Side-chain swaps in a nanobody modelled against thioredoxin

The nanobody covered the surface around the active-site motif of a thioredoxin from Eubacteriales. This surface combines an exposed tryptophan and proline, loops with accessible backbone, and a neighboring acidic patch. All structures and binding effects described here came from computation, and none from experiment.

Target sequence: MKYLTITTETFQDVLDKADKPVLIDFWASWCGPCRMLGPVVEELAEKHSDKVIVGKVNVDEEPELAAKFNVMTIPTLIVFKDGQVTNTSVGVKTEQEILDLL

Starting nanobody: QVQLVESGGGLVQAGGSLRLSCAASGNLFNVVQVGWYRQTPGSQRELVATIDVEDGRFAGNTNYVDSVKGRFTISGDNAKNTVYLQMSSLKPEDTAVYYCNLRKYDPELGAVLLYWGQGTQVTVSS

The predicted pose of the binder on its target:
């Protein structure tokens, strides 16, 4: 696997150590659209590891992270550069649409 | 828009029972699941129980966190657009604010919208 499972406890360390954009997929197992986006994000993590760090946050397991970023809709993609949110996207996206967020 | 109003919380002795209610109103088209979460001060909010919506009814599969299995039951009353959490054999560890969460599919967004209630306090004395 080329993506990170991000928890409330590991979140800041992932951002602090990143030398490229971090893309985080906020998802849940019961979420149909999340299951459609998941493979796209995972494929992106494998194909573009030189351009982006990909992580996933399960909102049922990490509700405080979801609350921190006001995630009221899933799936939500959030892009971080230098520890700051630079882009946000809601709903199922294609690989190119995700790359355009970076 | 969806609004959720929780009720039924209160103070109860260990071993006692309470029934929480989550009354839903507004546009309930495409609701896919309703759940109960709880949170104690200084801790993360924890999923407690869920019930799937099948054919527009709160009657699908249920799921529970291990710590409440056999003690809590989630159910629904479609005539009242209300989901219940029946809590039995309550322990001091069950003390928390309990929140209702409703999950609604939006086909235009290709996403699921998350709605939360304001919470209801449950306090279990030893």
């Amino acid at each position: 696997m080329k993506y990170l499972t991000i928890t409330t406890e590991t979140f800041q360390d992932v951002l602090d150590k990143a030398d490229k954009p971090v893309l985080i997929d906020f998802w849940a197992s019961w979420c149909g659209p999340c299951r459609m986006l998941g493979p796209v994000v995972e494929e992106l993590a494998e194909k573009h590891s030189d351009k982006v760090i990909v992580g996933k946050v399960n909102v049922d397991e990490e509700p405080e992270l979801a609350a921190k970023f006001n995630v009221m809709t899933i799936p939500t993609l959030i892009v971080f550069k230098d520890g700051q949110v630079t882009n946000t996207s809601v709903g199922v996206k294609t690989e190119q649409e995700i790359l355009d967020l970076l | 828009q969806v609004q959720l109003v929780e009720s039924g919380g209160g103070l109860v002795q260990a071993g006692g029972s309470l029934r929480l209610s989550c009354a839903a109103s507004g546009n309930l088209f495409n609701v896919v699941q309703v759940g109960w979460y709880r949170q104690t001060p200084g801790s993360q909010r924890e999923l407690v129980a869920t019930i799937d919506v099948e054919d527009g009814r709160f009657a699908g599969n249920t799921n529970y966190v291990d710590s409440v299995k056999g003690r809590f039951t989630i159910s629904g009353d479609n005539a009242k657009n209300t989901v219940y959490l029946q809590m039995s054999s309550l322990k001091p560890e069950d003390t928390a604010v309990y929140y209702c969460n409703l999950r609604k599919y939006d086909p235009e967004l290709g996403a699921v919208l998350l709605y939360w209630g304001q919470g209801t306090q449950v306090t279990v004395s030893s």

Residues were numbered sequentially along each chain, without an antibody numbering scheme. In the starting model, the binder's CDR3 lay across target W30, C31 and P33 and formed backbone hydrogen bonds to target M72, I74 and V92. Binder R103 made a salt bridge with target D60, while the framework met target D60, P63 and E64. Each mutant was built from and compared with the working design, the best one found up to that point.

1. L114K, in CDR3, was predicted to be severely damaging. The leucine had rested against target W30, M72 and I74, with its backbone hydrogen-bonded to M72. The mutant could not be placed reliably on the target, plausibly because a charged lysine suited this hydrophobic patch poorly.

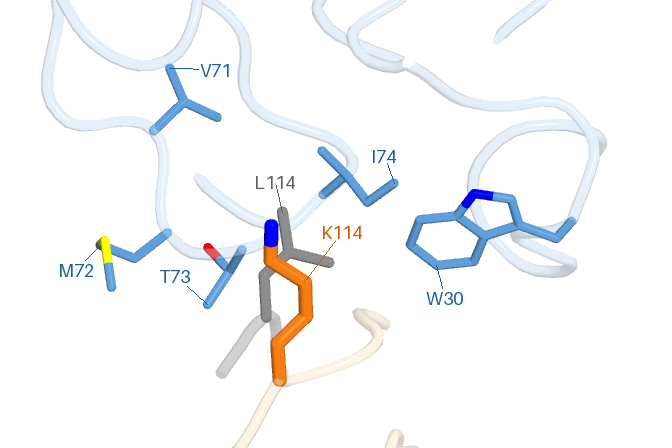
The L114K swap beside target W30, M72 and I74, with the old side chain in gray, the new one in orange and target residues in blue. Throughout, dashed lines are the polar contacts of just the one model drawn; the text follows the consensus of the predictions, so the two can differ.

2. A111M with L114N, both in CDR3, scored far below the working design. Binder A111 had only grazed the target around P33, T73 and G91, and the model found no dependable arrangement for the mutant. Methionine may have crowded that space, or polar asparagine may have failed to replace the leucine's hydrophobic contacts. The two effects could not be separated.

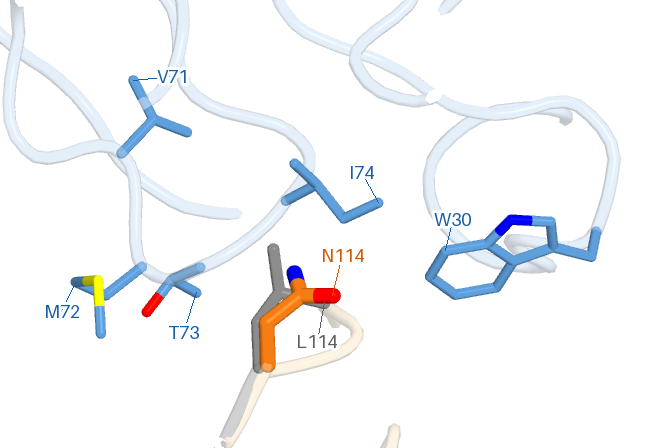
L114N, with the mutant overlaid on the earlier design's pose, near target W30, M72 and I74.

3. The CDR3 swap L109T was computed to be highly unfavorable. The leucine had merely brushed target V90, G91 and V92, yet with threonine the binding position became uncertain. Such light contacts did not explain so large an effect.

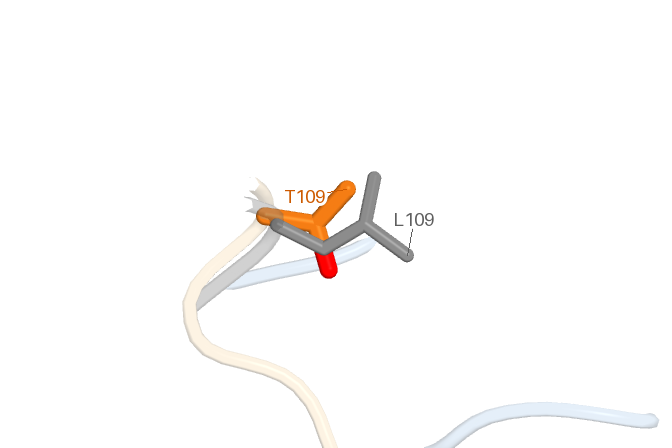
The L109T swap, with no target residue near enough to be drawn.

4. G110N, in CDR3, was predicted to be advantageous and gave a new working design. Glycine had offered only a backbone hydrogen bond to target V92. Asparagine kept that bond and also packed against the valine, which probably accounted for the gain. Elsewhere, binder Q33 stopped packing against target W30.

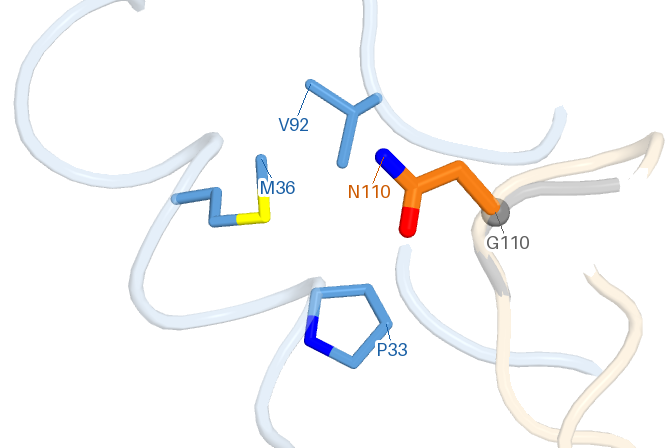
The G110N swap among target P33, M36 and V92.

5. L109S scored below the working design. Serine stayed faintly in touch with target G91 and V92 but no longer reached V90, and the adjacent binder N110 lost its backbone hydrogen bond to V92. Together with the threonine result, this suggested that small polar residues at position 109 supported the loop less well than leucine.

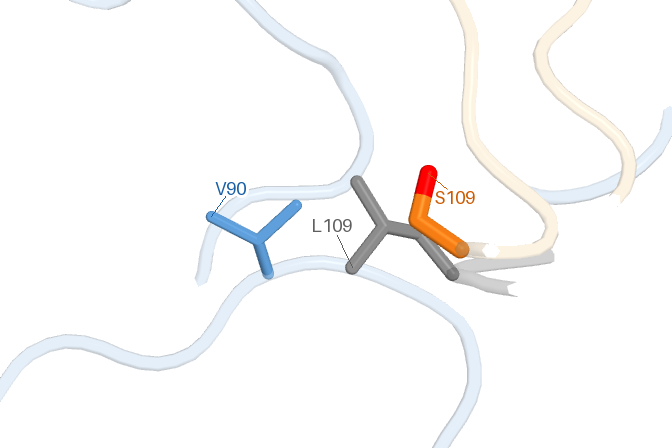
The L109S swap next to target V90.

6. R103Y, in CDR3, was predicted to be strongly damaging. In the working design, the arginine packed against target W30. Tyrosine did the same, reached target A28 and hydrogen-bonded to D60, while binder Q44 gained a hydrogen bond to target E62. However, the backbone bond from binder N110 to target V92 disappeared. The new contacts may not have compensated for that loss or for removing a positive charge near the acidic patch.

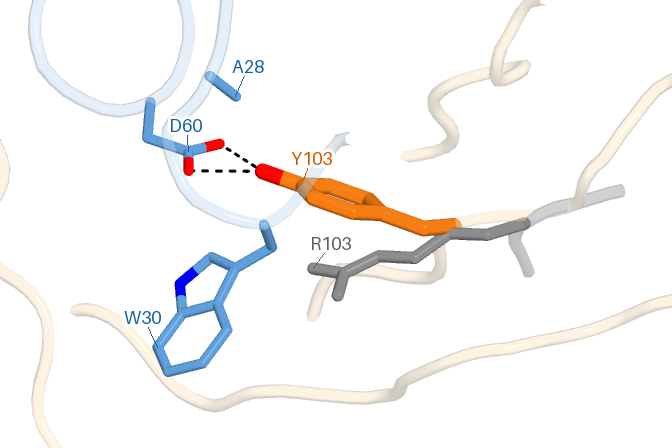
The R103Y swap with target A28, W30 and D60.

7. The CDR3 pair L113F and L114I was predicted to be tolerated, scoring about level with the working design, and was not adopted. Phenylalanine lay against target T73 as leucine had. Isoleucine retained the contacts with target W30 and I74 and the backbone bond to M72, although it no longer packed on M72. Binder N110 also gained contact with target P33. Position 114 thus appeared able to accept another branched hydrophobic residue.

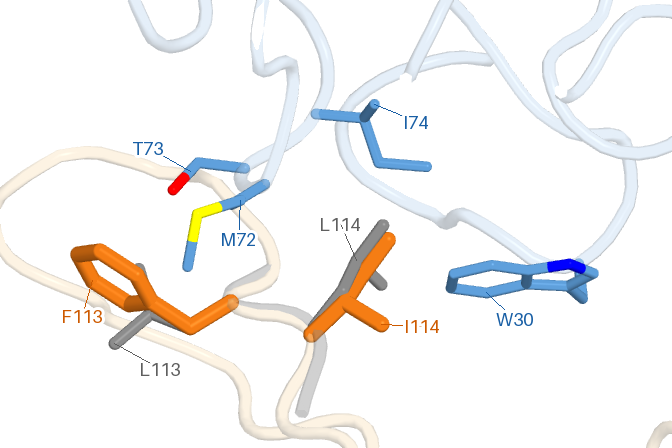
L113F and L114I alongside target W30, M72, T73 and I74.

8. L109F with L113H was computed to be favorable, and both swaps were carried forward. Position 109, previously in only marginal contact, now formed a backbone hydrogen bond to target V92. Histidine preserved the leucine's packing against target T73 and added a hydrogen bond to it, a natural match for a threonine with both a methyl and a hydroxyl group. Binder N110 additionally settled against target P33. Either swap, or both, could have produced the improvement.

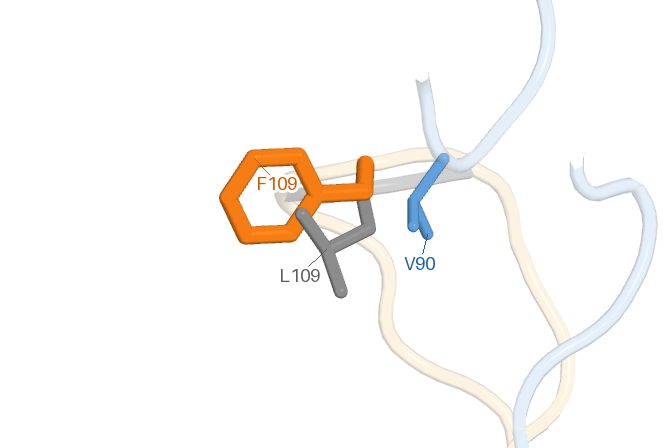
The L109F swap next to target V90.

9. Q33P in CDR1, combined with N110D, scored far below the working design. The glutamine had only skimmed target W30, and proline made no lasting contact. Aspartate still packed against target P33 and V92, but the backbone bonds from binder positions 109 and 110 to V92 were lost, as was the hydrogen bond from binder Y37 to target D60. Proline may have strained the binder's backbone, or a negative charge may have suited the nonpolar site poorly.

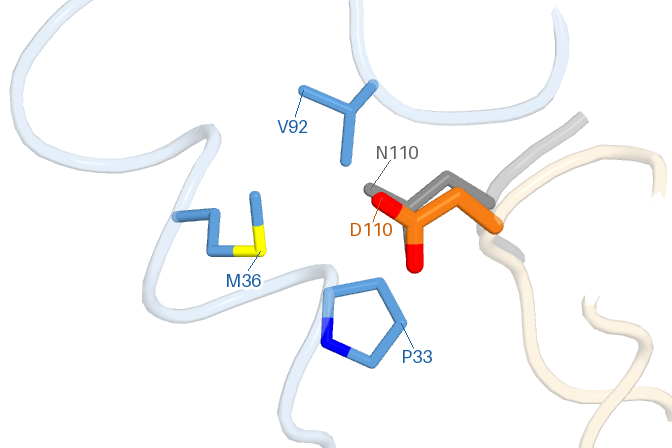
The N110D swap among target P33, M36 and V92.

10. For the CDR3 pair R103N and Y105D, the computed effect was very unfavorable. Asparagine still met target W30, but aspartate gave up the tyrosine's packing against target P33. Binder Q33 and V112 gained contacts with target W30 and C31, respectively, whereas binder Q44 left target P63, N110 left P33, and F109 lost its bond to V92. Losing an aromatic ring against the proline was a plausible cause, though the loss of arginine could also have contributed.

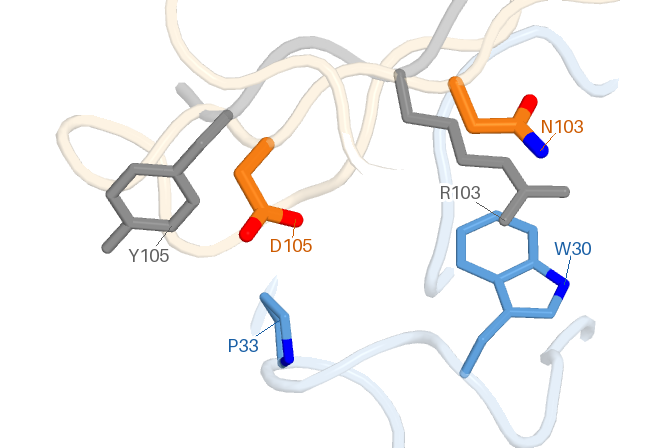
R103N and Y105D facing target W30 and P33.

11. Q33S scored above the working design and was retained. The glutamine had been at the very edge of target W30, and serine had no persistent contact with the target. The contacts therefore did not explain the gain, although a shorter side chain might have left more room for the neighboring CDR3.

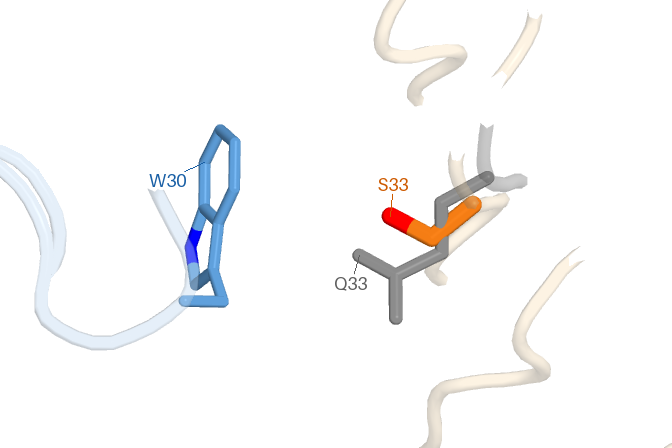
The Q33S swap near target W30.

12. Y105F with N110H was computed to be roughly neutral, and the working design stayed unchanged. Phenylalanine packed against target P33 as tyrosine had, suggesting that the ring mattered more than the hydroxyl. Histidine kept the asparagine's contacts with target P33 and V92, including the backbone bond, and extended to M36 without a net benefit for the pair.

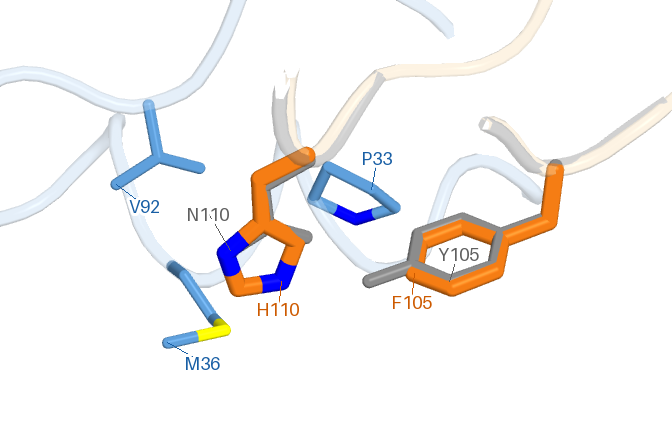
Y105F and N110H with target P33, M36 and V92.

13. N110E together with A111T was predicted to be heavily damaging. Glutamate lost the asparagine's packing and its backbone bond to target V92, keeping only glancing contacts, while threonine pressed against target T73. Contacts also shifted at the acidic patch. Binder R103 formed a salt bridge with target D60, binder Y37 moved its packing from D60 to P63, and binder Q44 gave up P63 and its bond to the E64 backbone while reaching target T8. The charge at 110 or the extra bulk at 111 may have displaced the binder.

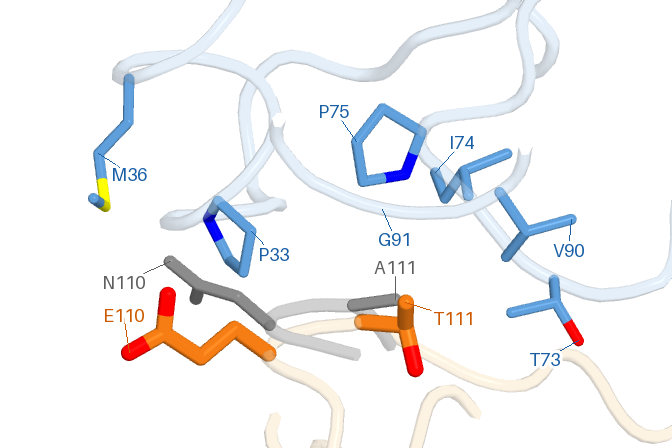
N110E and A111T near target P33, M36, T73 and P75.

14. The single swap H113Y was computed to be unfavorable. Tyrosine packed against target T73 but did not reproduce the histidine's hydrogen bond. With no other contact change evident, this suggested that the bond was useful and that the longer tyrosine placed its polar group poorly for it.

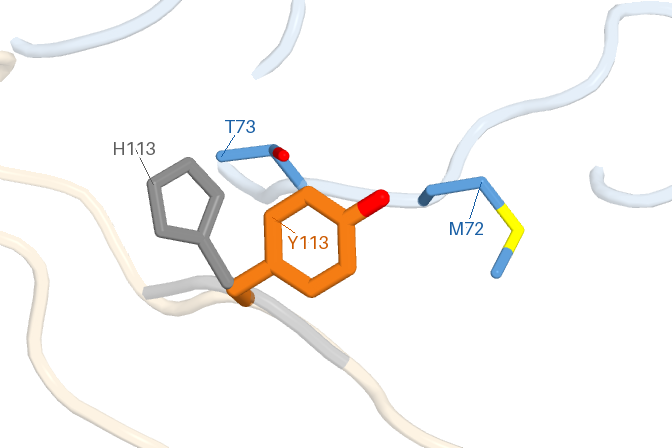
The H113Y swap beside target M72 and T73.

15. R103K with N110G scored below the working design. Lysine maintained contact with target W30. Glycine kept the backbone bond to target V92 but surrendered the packing against P33 and V92, and binder Y37 lost both its hydrogen bond and its packing with target D60. Reversing the earlier favorable swap at 110 could have explained the decline, leaving the effect of lysine unresolved.

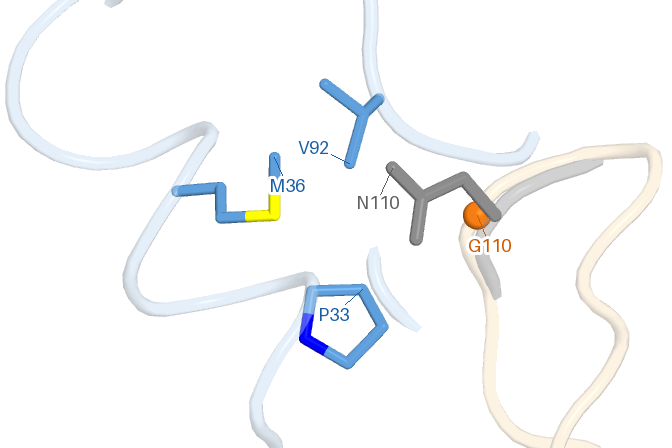
The N110G swap among target P33, M36 and V92.

16. R103K paired with Y105D was predicted to be highly damaging. Lysine again lay against target W30, while aspartate again failed to hold target P33. Binder Q44 also lost its packing and hydrogen bond with target E64. Both mutants containing Y105D had fared very poorly, which pointed to a need for the aromatic ring, but both had also replaced R103.

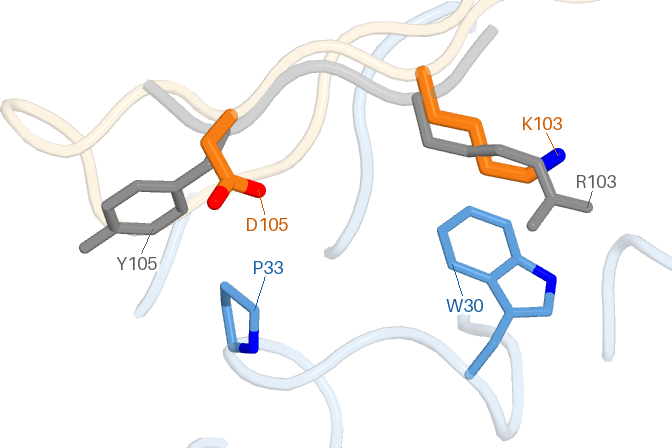
R103K and Y105D facing target W30 and P33.

17. R103F on its own scored far below the working design. Phenylalanine packed against target W30 and binder L114 gained contact with target I74, but binder Q44 lost its hold on target E64. As with tyrosine, contact with the tryptophan was insufficient. Arginine probably contributed through its charge or shape near target D60, even without a steady salt bridge.

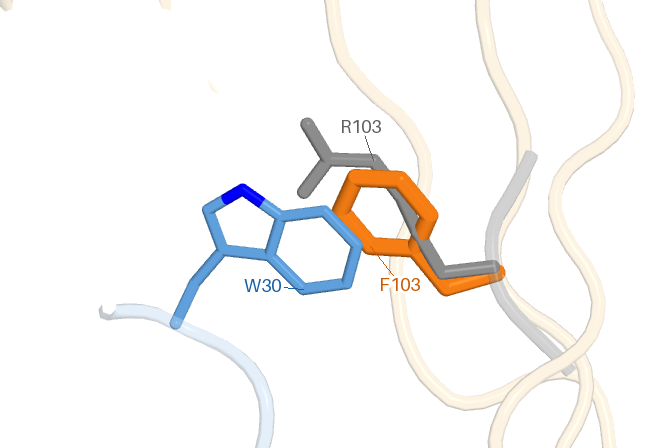
The R103F swap beside target W30.

The best design overall was mutant 11, which carried Q33S, L109F, G110N and L113H. It scored far above the starting nanobody, and its interface was predicted with confidence.

Final nanobody: QVQLVESGGGLVQAGGSLRLSCAASGNLFNVVSVGWYRQTPGSQRELVATIDVEDGRFAGNTNYVDSVKGRFTISGDNAKNTVYLQMSSLKPEDTAVYYCNLRKYDPEFNAVHLYWGQGTQVTVSS

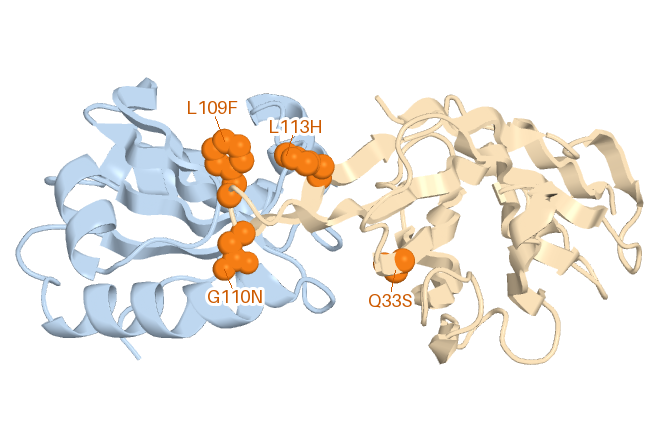
The final complex, with the target in pale blue, the binder in pale orange and the side chains that differ from the start as orange spheres.

The predictions favored a CDR3 that hydrogen-bonded through the backbone of binder N110, V112 and L114 to target V92, I74 and M72, respectively. Binder V112 covered target W30, C31 and P33, and framework Y37 and Q44 held the patch at target D60, P63 and E64, although these three binder residues were never varied. The preferred side chains were a branched hydrophobic residue at 114 against target W30, arginine at 103, an aromatic ring at 105 against target P33, and histidine at 113 to hydrogen-bond with target T73. Position 110 suited a neutral polar residue able to pack on target P33 and V92, position 109 a large hydrophobic one, and binder position 33 a small serine.

The predictions argued against lysine at 114, small polar residues at 109, aromatic residues at 103 and tyrosine in place of histidine at 113. Asparagine at 114, acidic residues at 105 or 110, larger residues at 111 and proline at 33 also appeared best avoided, with less certainty because each was tested only alongside another swap.